Mutations in a minibinder against a Bacteroidota translation initiation factor

The target was a translation initiation factor from Bacteroidota.

Target sequence: MKKKKRITIYTDEPEYNQENEAQDLSPAEQNLFVCLDKKNRGGKVVTLVQRFVGSDEEIESLCKSLKQFCGVGGSVKDQEIIIQGDQRDKISTFLTKKKYPHKVR

Starting binder sequence: MKLTEEQKRIVRTYAENRERYQEVYAEYLARHPDPIELLDPGTEAGRMLRTLQEFMDILDEYADEAQDADELIALDAAQ

Predicted structure:
Amino acid sequence: MKKKKRITIYTDEPEYNQENEAQDLSPAEQNLFVCLDKKNRGGKVVTLVQRFVGSDEEIESLCKSLKQFCGVGGSVKDQEIIIQGDQRDKISTFLTKKKYPHKVR
Amino acid sequence: MKLTEEQKRIVRTYAENRERYQEVYAEYLARHPDPIELLDPGTEAGRMLRTLQEFMDILDEYADEAQDADELIALDAAQ
Repeated sequence: MKKKKRITIYTDEPEYNQENEAQDLSPAEQNLFVCLDKKNRGGKVVTLVQRFVGSDEEIESLCKSLKQFCGVGGSVKDQEIIIQGDQRDKISTFLTKKKYPHKVR
Repeated sequence: MKLTEEQKRIVRTYAENRERYQEVYAEYLARHPDPIELLDPGTEAGRMLRTLQEFMDILDEYADEAQDADELIALDAAQ
């Protein structure tokens, strides 16, 4: 089976490198920040996951996975993930398993 | 607020076994990069993860009033 990339080559172009994102970060290149936020309460807290760099689709997918792992509500706002409750331990476990470098405060 | 009988069943099923659902999901993640795309309905893990997704859909529906299974149960029981 031949599956050869057909290129209309009129120049000697060197290897085109697509593995590095110039402005977007792979999971291993992220530097996420996990912290509590106690706004709007009387005793309720949320856990924020901040400093994500990527498309809206990527952050929504991460948010969905985190909500499911924690079993709680959550959403994305302004490129930050908001997970209901103090879920720092579960979020850190998830991020470690998925190879996202992060800090927890 | 009123959950349907089906929703009540799903929420209780999740809540009574939430640690097991979390363990099943953790085991799934160890073998899969994306927890949603490779659910096998022929396995217990696949069926449990589907129930988890249904539970998460209910949480999304009632997000203004409840944020976890305990809050959903408490709201329904207070009626």

Every structure and effect described here came from computational prediction of the interface, and none was measured.

Mutant 1. A26N reduced predicted target engagement relative to the reference, meaning the best design so far, here the starting binder. Ala26, in binder helix 2, had rested against target Phe69. Asparagine kept that contact and reached target Lys97, while binder Gln22 also met Phe69. The added contacts brought no benefit, perhaps because a polar amide suited this aromatic surface less well than a small, helix-favoring alanine.

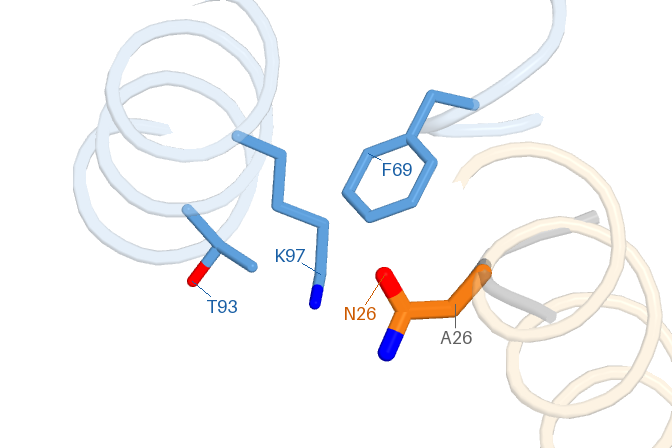
A26N near target Phe69, Thr93 and Lys97, with the old side chain gray, the new one orange and target residues blue. Only one of the repeated predictions is pictured each time, with dashes for its possible hydrogen bonds; the text follows the consensus of the predictions, so the two can differ.

Mutant 2. Q67D gave a binder predicted to be about as tight as the reference, and was not kept. Both versions of this loop residue formed a backbone-to-backbone hydrogen bond with target Gly73 and lay against target Gln84. Aspartate added a salt bridge to target Lys44, but binder Leu29 lost contact with target Phe69, so the gain and loss may have cancelled.

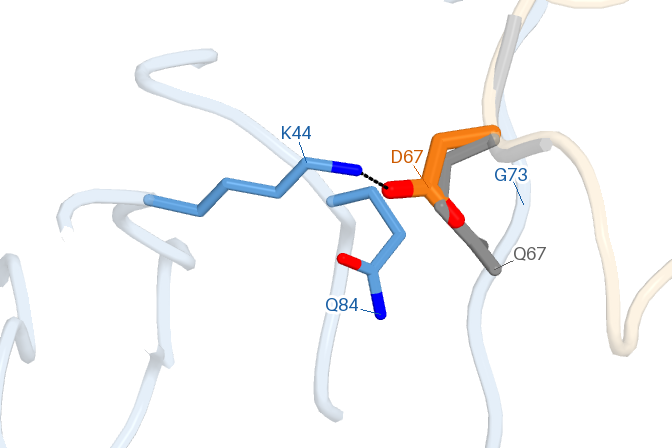
Q67D beside target Lys44, Gly73 and Gln84.

Mutant 3. P35E/L59A/Q67D/D68N was predicted to underperform the reference by a wide margin, and the binder could not be placed reliably. Leu59 in binder helix 3 had covered target Val72, while the binder's loop residues Pro35 and Asp68 had only grazed the target. Since Q67D alone had been neutral, shrinking the hydrophobic Leu59 was a plausible cause, though that mutation was not isolated.

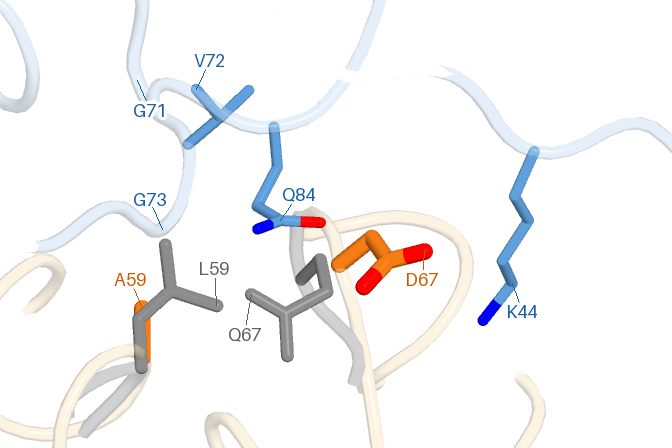
Q67D and L59A laid onto the reference pose, with target Lys44, Val72, Gly73 and Gln84.

Mutant 4. The effect of L38E/L52E/A63P/D68T was a large drop in modelled engagement, with no dependable complex. Leu52 in binder helix 3 had leaned on target Gln68. In the binder's loops, Leu38 and Ala63 had made no lasting target contact and Asp68 very little. Replacing two leucines with charged residues could have removed nonpolar packing, and proline could have strained its loop, but these effects could not be separated.

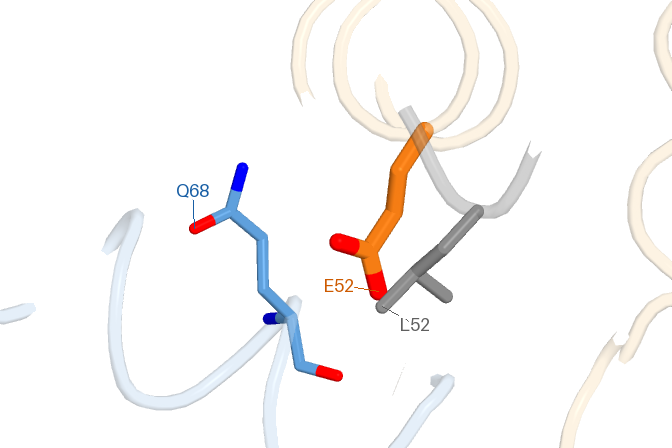
L52E next to target Gln68.

Mutant 5. A26P produced a looser predicted binder than the reference. Proline still touched target Phe69, but binder Tyr25 and Leu29 both lost that residue, and Leu29 also lost target Phe94. Proline lacks the amide hydrogen that a helix uses for backbone bonding, so it probably distorted helix 2 and drew its neighbors off the aromatic patch.

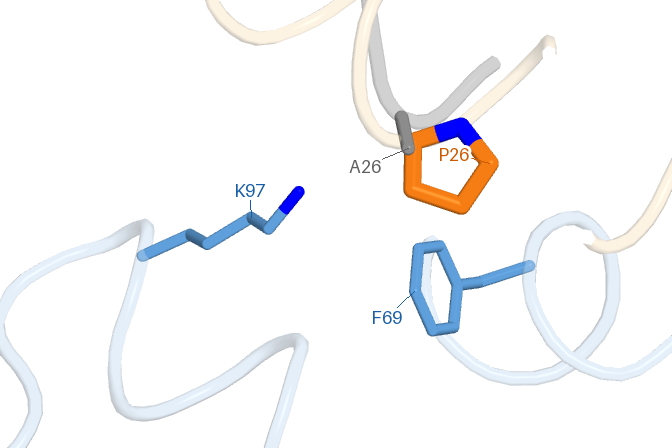
A26P with target Phe69 and Lys97.

Mutant 6. With M56I, the binder fell far short of the reference in the prediction, and its position on the target became uncertain. Met56 in binder helix 3 had spread across target Lys67, Gln68 and Gly71. Isoleucine is also hydrophobic, but its particular shape may have fitted poorly where the flexible methionine could adapt.

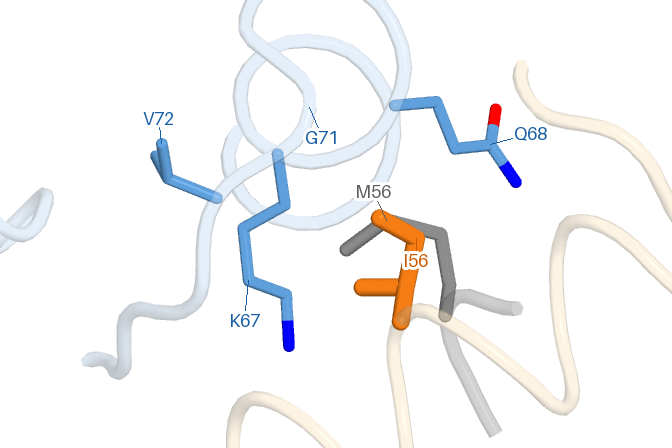
M56I among target Lys67, Gln68, Gly71 and Val72.

Mutant 7. A30D improved computed engagement and was carried forward as the new reference. Ala30 in binder helix 2 had made no consistent contact with the target, whereas aspartate formed a salt bridge with target Lys97. The gain most likely came from pairing a negative charge with a lysine at the edge of the aromatic patch, without giving up an existing contact.

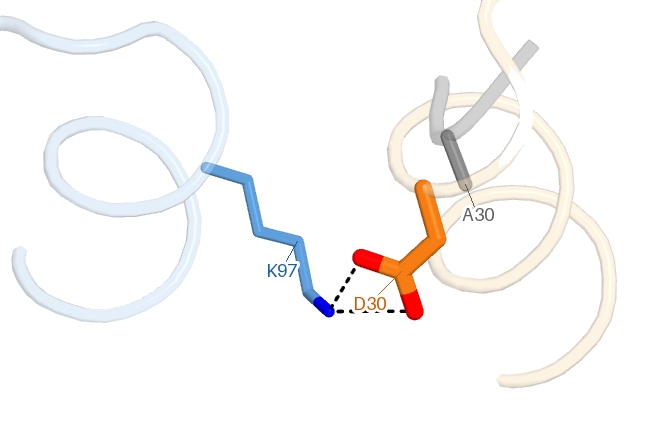
A30D and target Lys97.

Mutant 8. Q22V/Y25F/E54L/M56V yielded a tighter predicted binder, and all four mutations joined A30D in the reference. In binder helix 2, Gln22 had hydrogen-bonded to target Lys90 and the backbone of target Cys70; valine instead lay against target Phe69. Phe25 kept the tyrosine's contacts with target Gln68 and Phe69. In binder helix 3, Val56 retained target Lys67 and Gln68 and exchanged Gly71 for Lys64, while position 54 remained without a regular partner. Binder Asp57 gained a salt bridge to target Lys64, and binder Leu52 regained the contact with target Gln68 seen at the start. More nonpolar cover for Phe69 and the new charge pair may both have helped, but no single mutation could be credited. Valine branches near the backbone just as isoleucine does, so branching alone seemed unlikely to explain mutant 6.

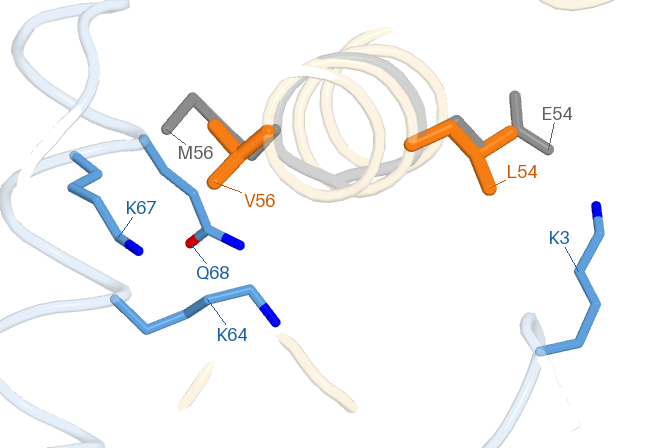
M56V and E54L with target Lys3, Lys64, Lys67 and Gln68, the earlier binder laid onto the mutant's pose.

Mutant 9. The Q53M binder performed far below the reference in the prediction. Both glutamine and methionine at this helix 3 position only brushed target Gln68. The mutation removed a polar amide, but the contacts did not explain so large a loss.

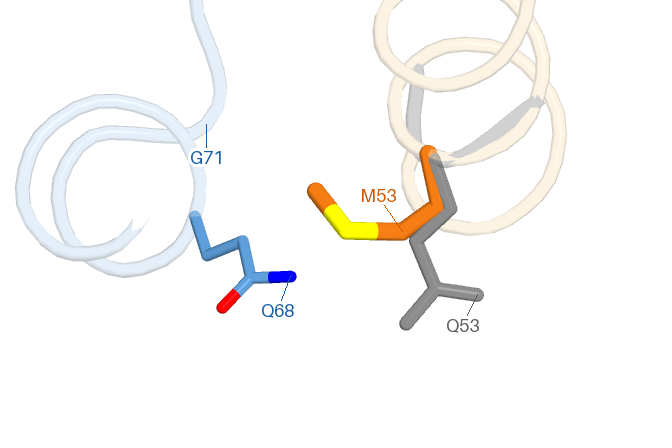
Q53M near target Gln68 and Gly71, the earlier binder laid onto the mutant's pose.

Mutant 10. Y14F sharply reduced predicted engagement and left no trustworthy binding arrangement. Tyr14 in binder helix 1 had made only glancing contact with target Cys70 and Gly71. Because the mutation removed just the hydroxyl, that group may have supported a polar interaction at the interface or within the binder, although the contacts did not establish one.

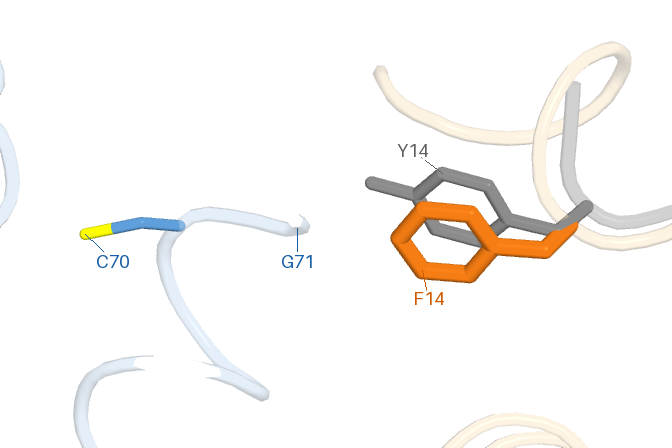
Y14F laid onto the reference pose beside target Cys70 and Gly71.

Mutant 11. L52I resulted in a binder expected to hold the target more loosely than the reference did. Both isomers lay against target Gln68 from binder helix 3, so no lost contact accounted for the decline. A subtler difference in fit, or isoleucine's lower preference for helices, may have been responsible.

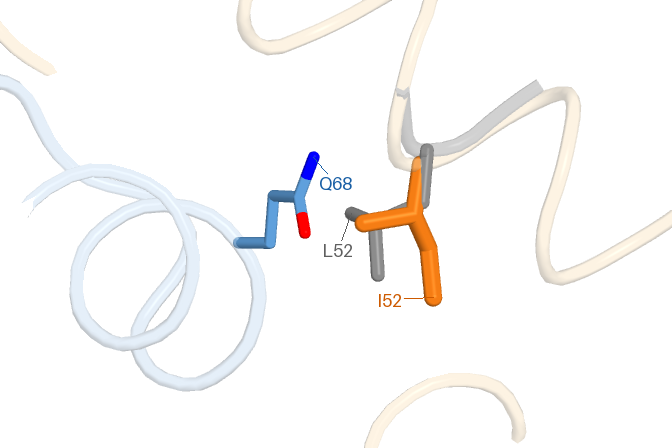
L52I beside target Gln68.

Mutant 12. Y14F/E61P/Q67S/E71L greatly underperformed the reference in the computation, which found no convincing placement. Glu71 in binder helix 4 had formed a salt bridge with target Lys44, which leucine could not supply. Serine shortened the loop side chain that had met target Gln84, and proline risked disrupting helix 3. Y14F had been very damaging alone, however, so the cost of the other three remained unknown.

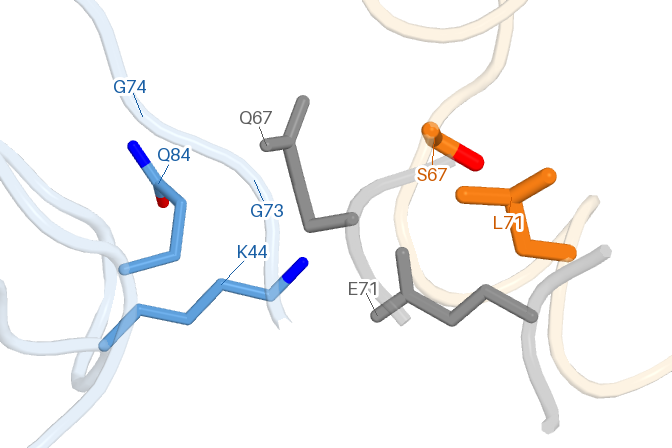
Q67S and E71L laid onto the reference pose, with target Lys44, Gly73, Gly74 and Gln84.

Mutant 13. E6Q lowered modelled engagement relative to the reference. Neither residue at this position in binder helix 1 held a stable contact with the target, leaving the result unexplained by direct interactions. One possibility was that losing a negative charge weakened longer-range attraction to the lysine-rich target.

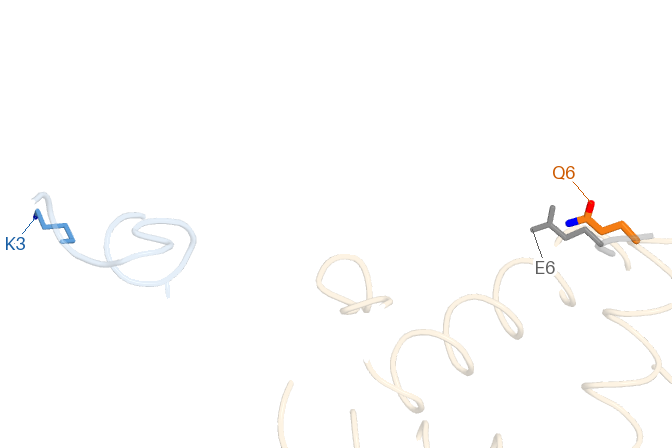
E6Q with target Lys3.

Mutant 14. E37Q/R50H/L54Y/Q67E made a much looser predicted binder, with no well-defined position on the target. Of the binder residues replaced, only Gln67 had engaged the target consistently, at Gly73 and Gln84. Glu37 sat in a loop, and Arg50 and Leu54 in helix 3. Aspartate had been tolerated at position 67 in the starting design, so negative charge there was not an obvious culprit, and the cause stayed unresolved.

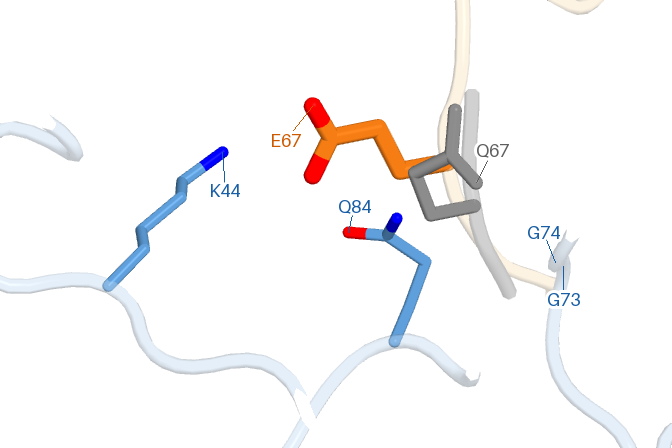
Q67E laid onto the reference pose near target Lys44, Gly73, Gly74 and Gln84.

Mutant 15. The L54I binder was predicted to perform much like the reference, which was retained. Neither leucine nor isoleucine at this helix 3 position made persistent contact with the target. That probably explained why the same exchange that had hurt at position 52 mattered little here.

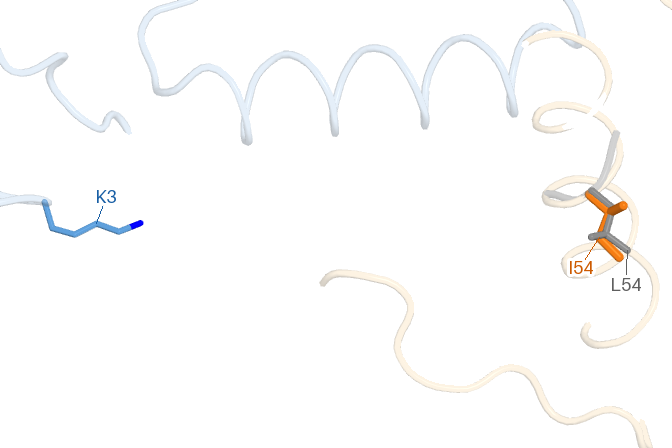
L54I with target Lys3.

Mutant 16. E37L left computed engagement comparable to the reference and was not adopted. This binder loop residue had no regular target partner before or after the mutation. Unlike E6Q, it removed a negative charge at no evident cost, suggesting that the location of a charge mattered more than the binder's total.

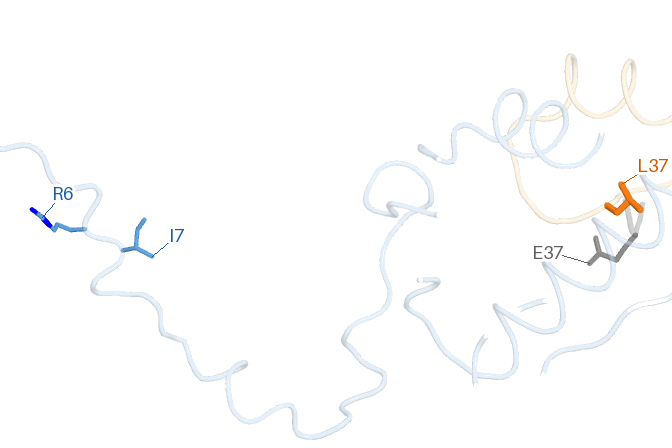
E37L with target Arg6 and Ile7.

Mutant 17. Y14V/L52H/D57Q/D68M gave a far looser predicted binder than the reference, and no reliable complex emerged. Glutamine at binder position 57 removed the charge that had paired with target Lys64, and histidine replaced the leucine lying against target Gln68. Binder Tyr14 and Asp68 had both lightly touched the target around Gly71. Positions 14 and 52 had each been sensitive to milder mutations, so several losses may have combined.

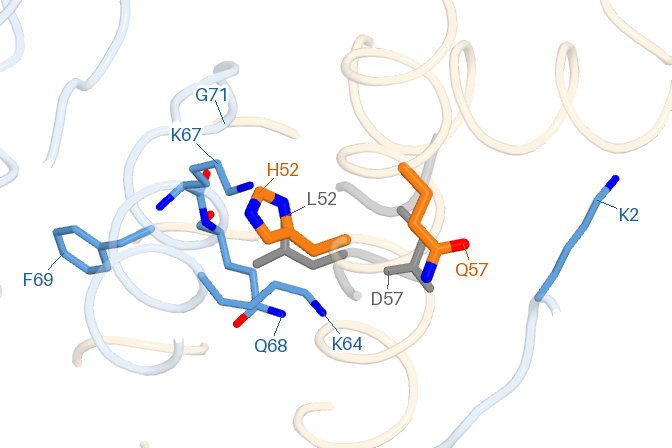
D57Q and L52H laid onto the reference pose, with target Lys64, Lys67, Gln68 and Phe69.

The best design overall was mutant 8, which carried Q22V/Y25F/A30D/E54L/M56V relative to the starting binder. It was predicted to bind far better than that binder, and its interface was modelled with confidence.

Final binder sequence: MKLTEEQKRIVRTYAENRERYVEVFAEYLDRHPDPIELLDPGTEAGRMLRTLQLFVDILDEYADEAQDADELIALDAAQ

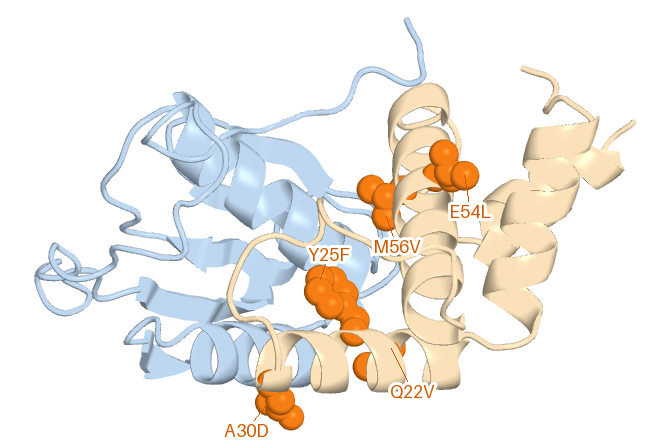
The final complex, with the target pale blue, the binder pale orange and side chains that differ from the start as orange spheres.

The predictions favored a nonpolar center bordered by acidic residues. On binder helix 2, Val22, Phe25, a small Ala26 and Leu29 gathered around target Phe69, with Leu29 extending to target Phe94. On binder helix 3, the hydrophobic Leu52, Phe55, Val56 and Leu59 covered the target surface from Lys64 to Val72. Around them, binder Asp30, Asp57, Asp60 and Glu71 paired with target Lys97, Lys64, Lys67 and Lys44, respectively, although only the benefit of Asp30 was shown by a single mutation. Backbone hydrogen bonds from binder Pro33 to target Lys98 and from binder Gln67 to target Gly73 completed the interface.

The predictions disfavored asparagine or proline at binder position 26 and isoleucine at 52 or 56. They also favored keeping binder Tyr14, Gln53 and Glu6, despite their slight or absent target contacts. The binder's tolerance appeared only at positions 37, 54 and 67, each of which accepted a single mutation without a clear predicted gain or loss.